A serine at the start of a helix marked this site, with an aspartate beside it and a stretch of hydrophobic side chains beyond. It belonged to a carrier domain-containing protein, and the binder facing it was an antibody Fv.

The target sequence, possibly one domain of the protein: MSTQTVTDTEAEVIAWLKENRDAQVEGIKEKNLIEERILDSMQFLDFIMFLGELVGRDVSTAITVDDLRTVDAIVNFVQVQR

The starting Fv: VH: QVQLQESGPGLVKPSETLSLTCTVSGFKSFFNFWHWVRQAPGKGLEWLGVIDFNGDTYYNTPFTSRLTISVDTSKNQFSLKLSSVTAADTAVYYCARFEVYGLGHWGQGTLVTVSS VL: EIVLTQSPDFQSVTPKEKVTITCRASQSVGSYLHWYQQKPDQSPKLLIKHASTLESGIPSRFSGSGSGTDFTLTINSLEAEDAATYYCQQSTSYPFTFGQGTKLEIK

Structure prediction before any mutation:
Amino acid sequence: MSTQTVTDTEAEVIAWLKENRDAQVEGIKEKNLIEERILDSMQFLDFIMFLGELVGRDVSTAITVDDLRTVDAIVNFVQVQR
Amino acid sequence: QVQLQESGPGLVKPSETLSLTCTVSGFKSFFNFWHWVRQAPGKGLEWLGVIDFNGDTYYNTPFTSRLTISVDTSKNQFSLKLSSVTAADTAVYYCARFEVYGLGHWGQGTLVTVSS
Amino acid sequence: EIVLTQSPDFQSVTPKEKVTITCRASQSVGSYLHWYQQKPDQSPKLLIKHASTLESGIPSRFSGSGSGTDFTLTINSLEAEDAATYYCQQSTSYPFTFGQGTKLEIK
């Protein structure tokens, strides 16, 4: 997988976070989304649906909490699942 | 294939605490929303609450003071405690997993009767 | 709390007939509306997810439609095994809520 593809995926994830949450997007790549509660319970459900769209299938049975901790972990999960 | 199994006492005395455990098997994903739903005899489904992957709980309004849902990840179990029970709490209790697109996996249900 | 009202409460139907069950939400739930089938002495079973997506293993005679506040479950050619109680359920916000149920019986 190419560096450009990883960068494109990262941009899509960050764009979703900005569009669907307006708080604390500054420095989002440096944040732990779980511990800092960037998303609430229902927003994580919407986020998993979005990640499924990026991957092209339902990922809810494959994704783990560790996959969701950081933007980098999320991007890696999406790239591995594509 | 995910499987859920409720266990616990089928008879509980009034004013005591109803305690149930749901044992989960058949998957390796840790991103889960674990729910409890009950159904009084001859009645509809009533959502009780959920524990999410962060350990955060959300309870249906009538139960906020009496309901505790907890998880033991080392045993792949989550539990329900409902305190100060009355005959109105007699029901079949189900555990279920919410998968973004609905409650896709249900336990078989266990009848709990509240009686002297 | 979002109240889901189903119609009808009860219906006696003949095999091969088309059956329509409705669910109306007290406020918009978008497409976060799901349908369950429950046969006597069994756990509920997910039929239709996210308003219109058929769950794996469910016969194609079942379909769902709607968005916002008005939803429909359709059984195009009823079979005897479809005798059950049907529930809608919303997942837009906590608390999750169910409709009161629709019981179908076969003549």

Nothing here was measured: the structures and effects on binding were a prediction model's guesses, presumably sensible ones. Binder residues carry H: or L: for the heavy or light chain, target residues have no prefix, and numbering is sequential along each chain. Each design was made from, and compared with, the best so far, which we will call the reference.

We begin with H:V100P, which left predicted binding essentially unchanged. In this CDR-H3 position, proline lay against I48, M49 and S60 just as valine had, while H:E99 came close to the similarly charged D58. The starting Fv remained the reference.

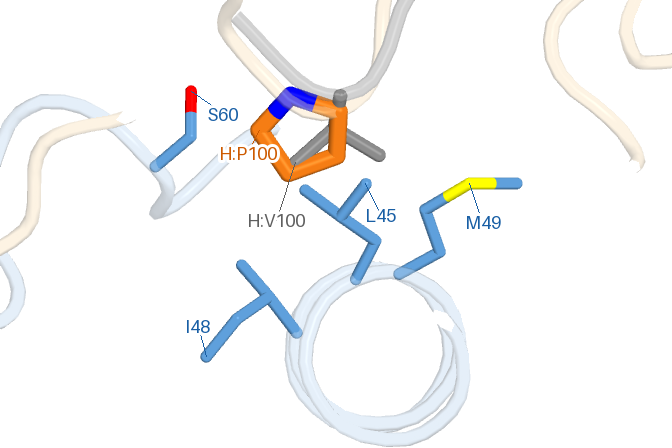
H:V100P beside L45, I48, M49 and S60, with the old side chain in gray, the new one in orange and target residues in blue. Here and below, any dashes link polar atoms that lie close in one sampled model; the text follows the consensus of the predictions, so the two can differ.

With H:F30Y+H:D52N+H:Y101V+L:Y32D, the modelled interface deteriorated sharply, and the binder could not be placed reliably. H:Y101 had rested on M49 and D58, and L:Y32 had hydrogen-bonded to D46. An aspartate facing D46 might have been repelled, but no single substitution could be blamed.

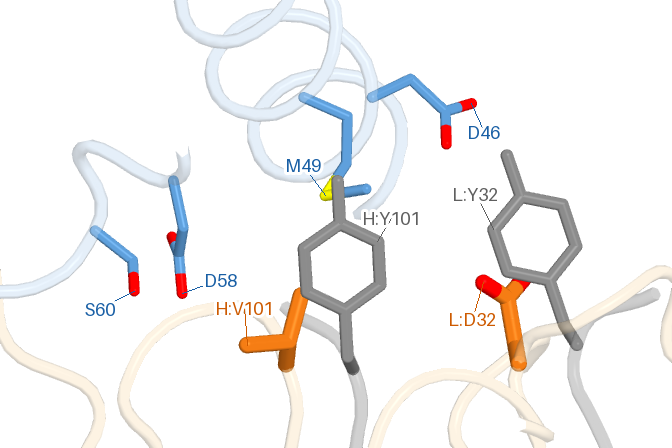
H:Y101V and L:Y32D with D46, M49, D58 and S60.

H:F31Y+H:N32F+H:N54D+H:Y101F made predicted binding much weaker. In the reference, H:F31 of CDR-H1 sat among F44, I48, I63, T64 and L68, a largely hydrophobic patch, whereas H:N32 made no steady contact. Without a trustworthy structure for the variant, the cause stayed open.

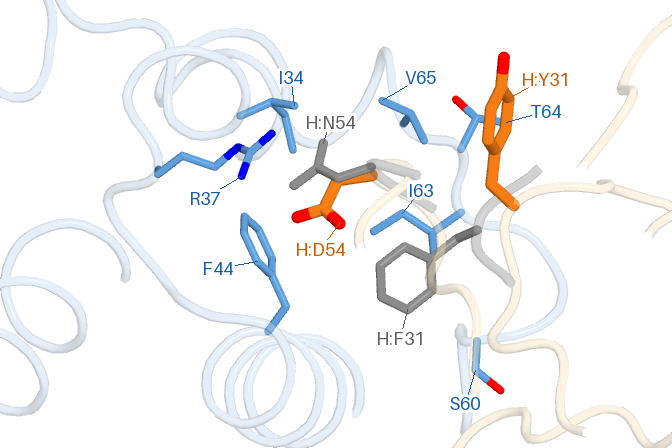
H:F31Y and H:N54D, with the variant laid onto the earlier pose, near I34, R37, F44 and I63.

For H:S29F+H:F33L+H:Y58L+L:Y94M, the predicted effect was strongly negative, and no dependable pose emerged. All three replaced aromatics had touched S41, L:Y94 with a hydrogen bond, and H:S29 had bonded to the backbone of I63. Stripping so many rings from around the target's serine was plausibly costly.

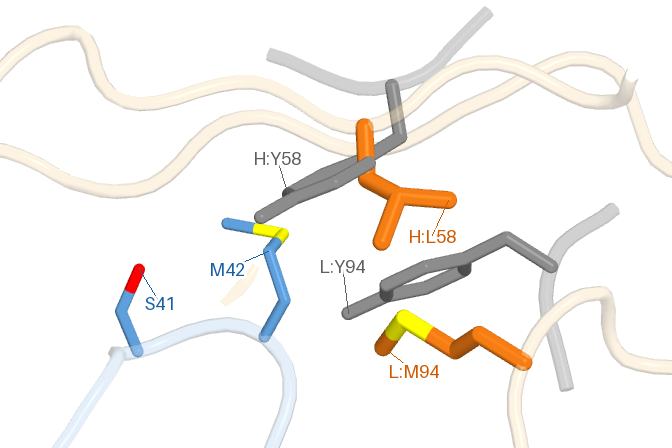
L:Y94M and H:Y58L beside S41 and M42.

Next came H:R97K, and the modelled interaction was about as strong as before. The arginine, at the base of CDR-H3, had only grazed S60 and T61, and lysine made no lasting contact, so there was apparently little to lose.

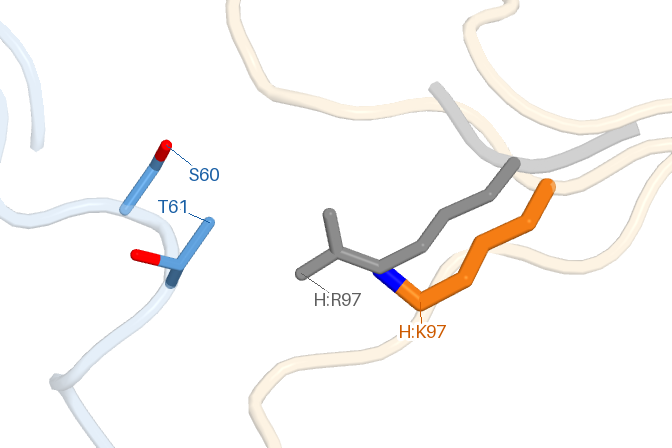
H:R97K near S60 and T61.

H:D56W+H:R97Y+H:F98W+L:H50L greatly reduced predicted binding and left the binder's placement uncertain. H:D56 in CDR-H2 had formed a salt bridge with R37, H:F98 had contacted L45, and L:H50 had met M49. Losing the charge pair or making room for bulky rings could each have contributed.

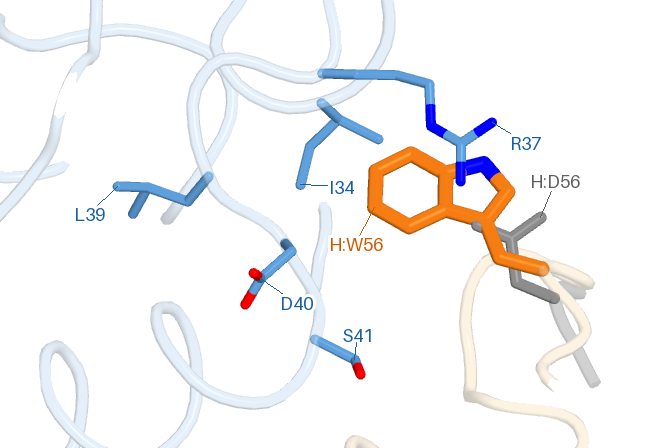
H:D56W with I34, R37, L39, D40 and S41.

The combination H:F31Y+H:N54D+H:F98R+L:Y32K had a roughly neutral predicted effect. Salt bridges formed from H:D54 to R37 and from L:K32 to D46, and H:R98 still lay against L45. H:Y31 hydrogen-bonded to the backbone of S60 but gave up T64 and L68. Elsewhere, H:D52 gained a hydrogen bond to S41, H:S29 lost its bond to I63, and H:F53 left I34 and V65. Gains and losses seemed to cancel, and the reference stayed.

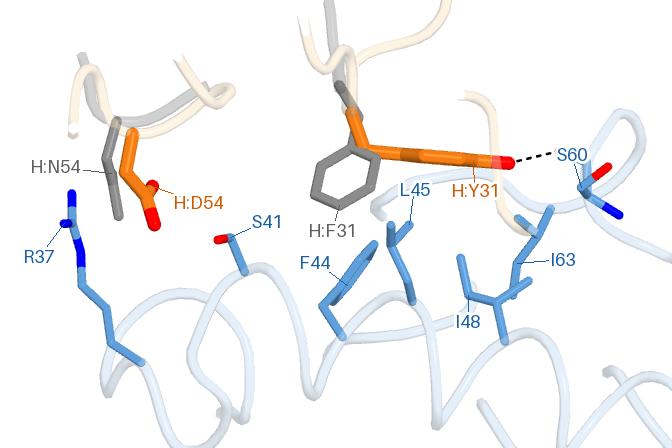
H:F31Y and H:N54D, with the old binder laid onto the new pose, near R37, F44, I48, S60 and I63.

After H:S29G, predicted binding was about the same. Glycine gave up the serine's hydrogen bond to the I63 backbone and merely brushed that region, suggesting that the bond was dispensable.

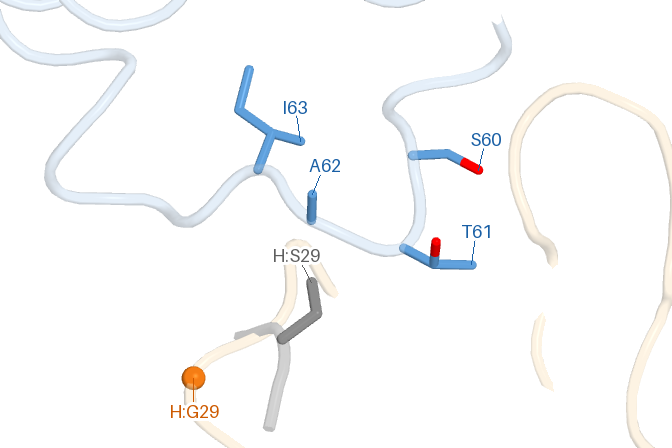
H:S29G beside S60, T61, A62 and I63.

H:F31V improved the modelled interface. Valine lost the ring's contact with F44 but kept I48, I63, T64 and L68, added V65, and made a backbone-to-backbone hydrogen bond with I63. Perhaps the smaller side chain let the loop settle closer in this setting. H:D52 also gained a hydrogen bond to S41, while L:H50 came away from M49. This design became the reference.

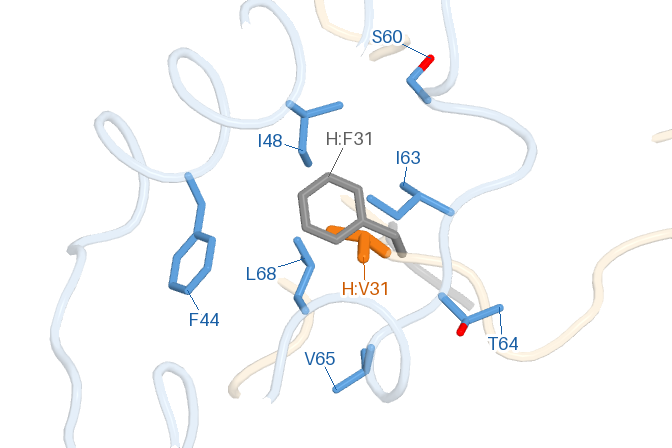
H:F31V among F44, I48, I63, T64, V65 and L68.

With H:N54F+H:F98Q+H:E99I+L:Y94F, the modelled interaction got stronger. Where H:N54 had leaned on R37 alone, phenylalanine spread across I34, R37, S41 and F44. There were losses too: H:Q98 scarcely reached L45, H:I99 lacked the earlier backbone hydrogen bond to S60, L:F94 kept M42 but not the bond to S41, and H:V31 slipped off I63 and L68. The broad new ring may have outweighed these, though its share was not isolated. All four substitutions were carried forward.

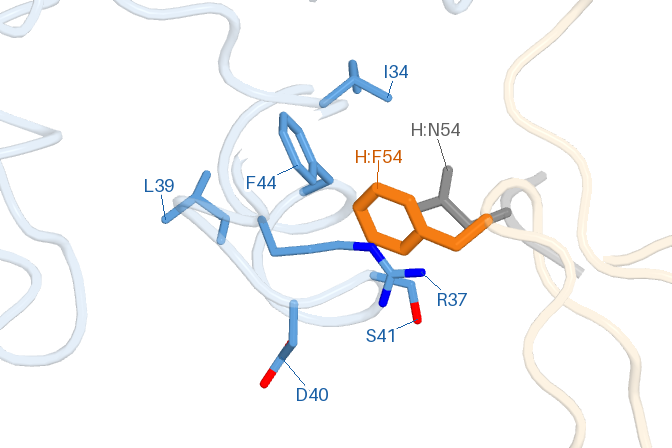
H:N54F with I34, R37, L39, D40, S41 and F44.

H:V31F+H:V100A+L:G30S+L:S93T gave stronger predicted binding. H:V31 had by now been resting on only I48 and V65, and the restored phenylalanine reached I34, I63, T64 and L68 as well, so the preferred size there may have depended on its neighbours. H:A100 kept M49 and released L45, which H:Y101 took up. In the light chain, L:S30 had no steady contact and L:T93 just skimmed M42. The whole set entered the reference, with no one substitution credited.

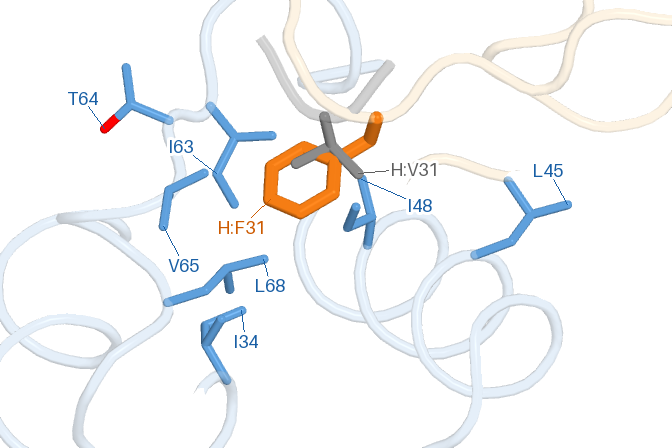
H:V31F among I34, L45, I48, I63, T64, V65 and L68.

The single substitution H:D52K had a strongly negative predicted effect. This CDR-H2 aspartate had sat against S41 and hydrogen-bonded to it; with lysine, no reliable complex was found. A long, positive side chain that cannot accept a hydrogen bond was probably a poor fit beside that hydroxyl.

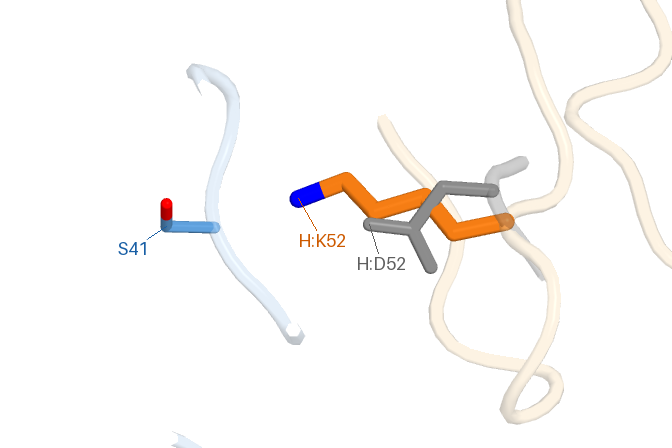
H:D52K beside S41.

H:F33L weakened the modelled interaction. Phenylalanine in this CDR-H1 position had spanned S41 and L45, whereas leucine held only L45. H:Q98 gained contact with L45 as H:Y101 lost it. The flat ring seemed better able to cover successive turns of the helix, and it was retained.

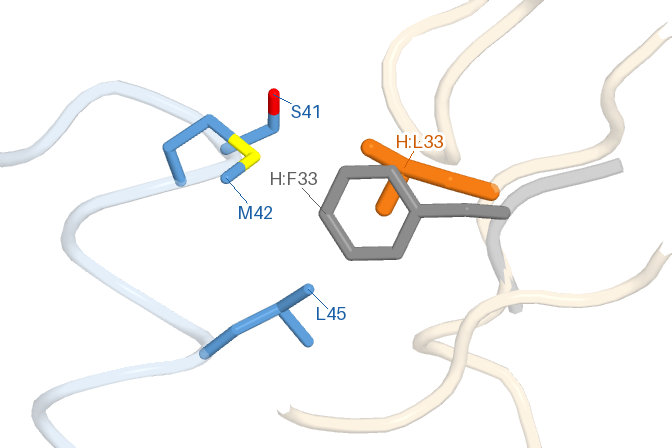
H:F33L with S41, M42 and L45.

Under H:F31V+H:F33D+H:F54E+H:A100P, predicted binding was severely reduced, and the pose was too uncertain to interpret. The three phenylalanines had covered much of the site, including F44, L45 and I48. Carboxylates are costly to bury against such surfaces, which made the two acidic replacements likely, but unproven, causes.

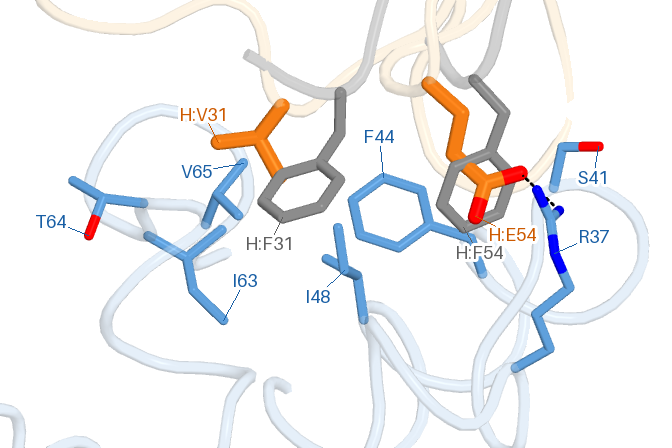
H:F31V and H:F54E near R37, S41, F44, I48, I63 and V65.

With H:F31Y+H:I99N+H:Y101G+L:T92I, the modelled interface deteriorated greatly. H:Y31 kept only V65 from the phenylalanine's patch, and glycine lost both the packing of H:Y101 on L45 and M49 and its hydrogen bond to D46. H:N99 loosened from S60, while L:I92 remained marginal at M42. The first two losses looked the most serious, although tyrosine at H:31 had been tolerated in one earlier combination.

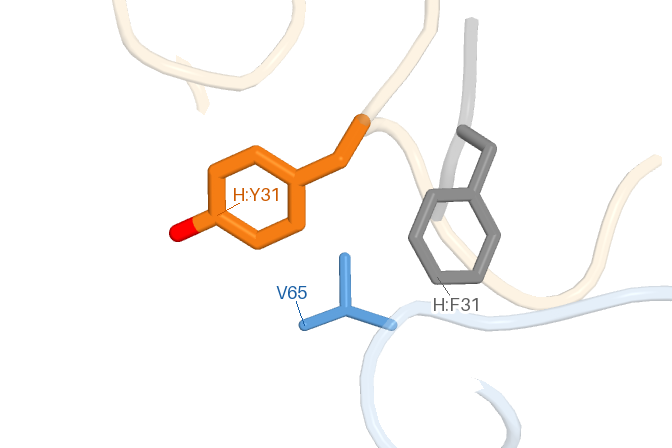
H:F31Y near V65, with the old binder laid onto the new pose.

The best design overall was therefore the one reached with H:V31F+H:V100A+L:G30S+L:S93T. Its predicted binding was much stronger than that of the start, and its interface was modelled with confidence. Since H:31 had returned to phenylalanine, the net change was H:N54F+H:F98Q+H:E99I+H:V100A+L:G30S+L:S93T+L:Y94F.

Its sequence: VH: QVQLQESGPGLVKPSETLSLTCTVSGFKSFFNFWHWVRQAPGKGLEWLGVIDFFGDTYYNTPFTSRLTISVDTSKNQFSLKLSSVTAADTAVYYCARQIAYGLGHWGQGTLVTVSS VL: EIVLTQSPDFQSVTPKEKVTITCRASQSVSSYLHWYQQKPDQSPKLLIKHASTLESGIPSRFSGSGSGTDFTLTINSLEAEDAATYYCQQSTTFPFTFGQGTKLEIK

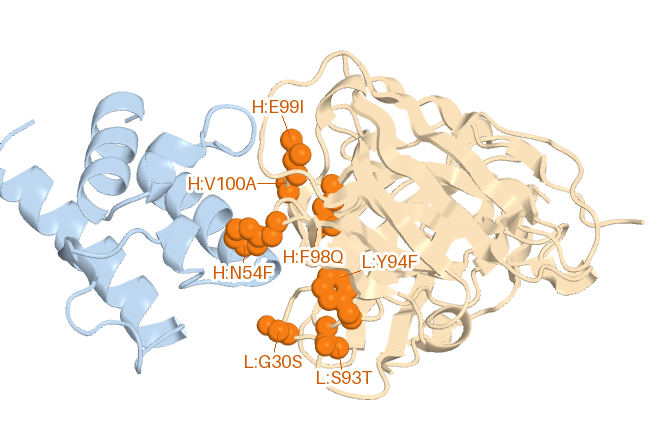
The whole final complex, with the target in pale blue, the binder in pale orange and side chains that differ from the start as orange spheres.

So what did this target want? The predictions favored broad hydrophobic coverage with a few well-placed polar partners. H:31 did best with a nonpolar side chain, valine or phenylalanine according to context, against I48, I63, V65 and L68. Around S41, the favored arrangement was a short hydrogen-bond acceptor, H:D52, accompanied by rings at H:33, H:53 and H:54 that extended onto F44 or L45. L:F94 and L:F96 covered M42, a small H:A100 shared M49 with H:Y101, the tyrosines H:Y101 and L:Y32 bonded to D46, and H:D56 paired with R37.

The predictions argued most directly against lysine at H:52 and leucine at H:33. Less directly, because those substitutions came in groups, they argued against trading interface aromatics for acidic or very small side chains, and against expecting extra salt bridges to guarantee a gain.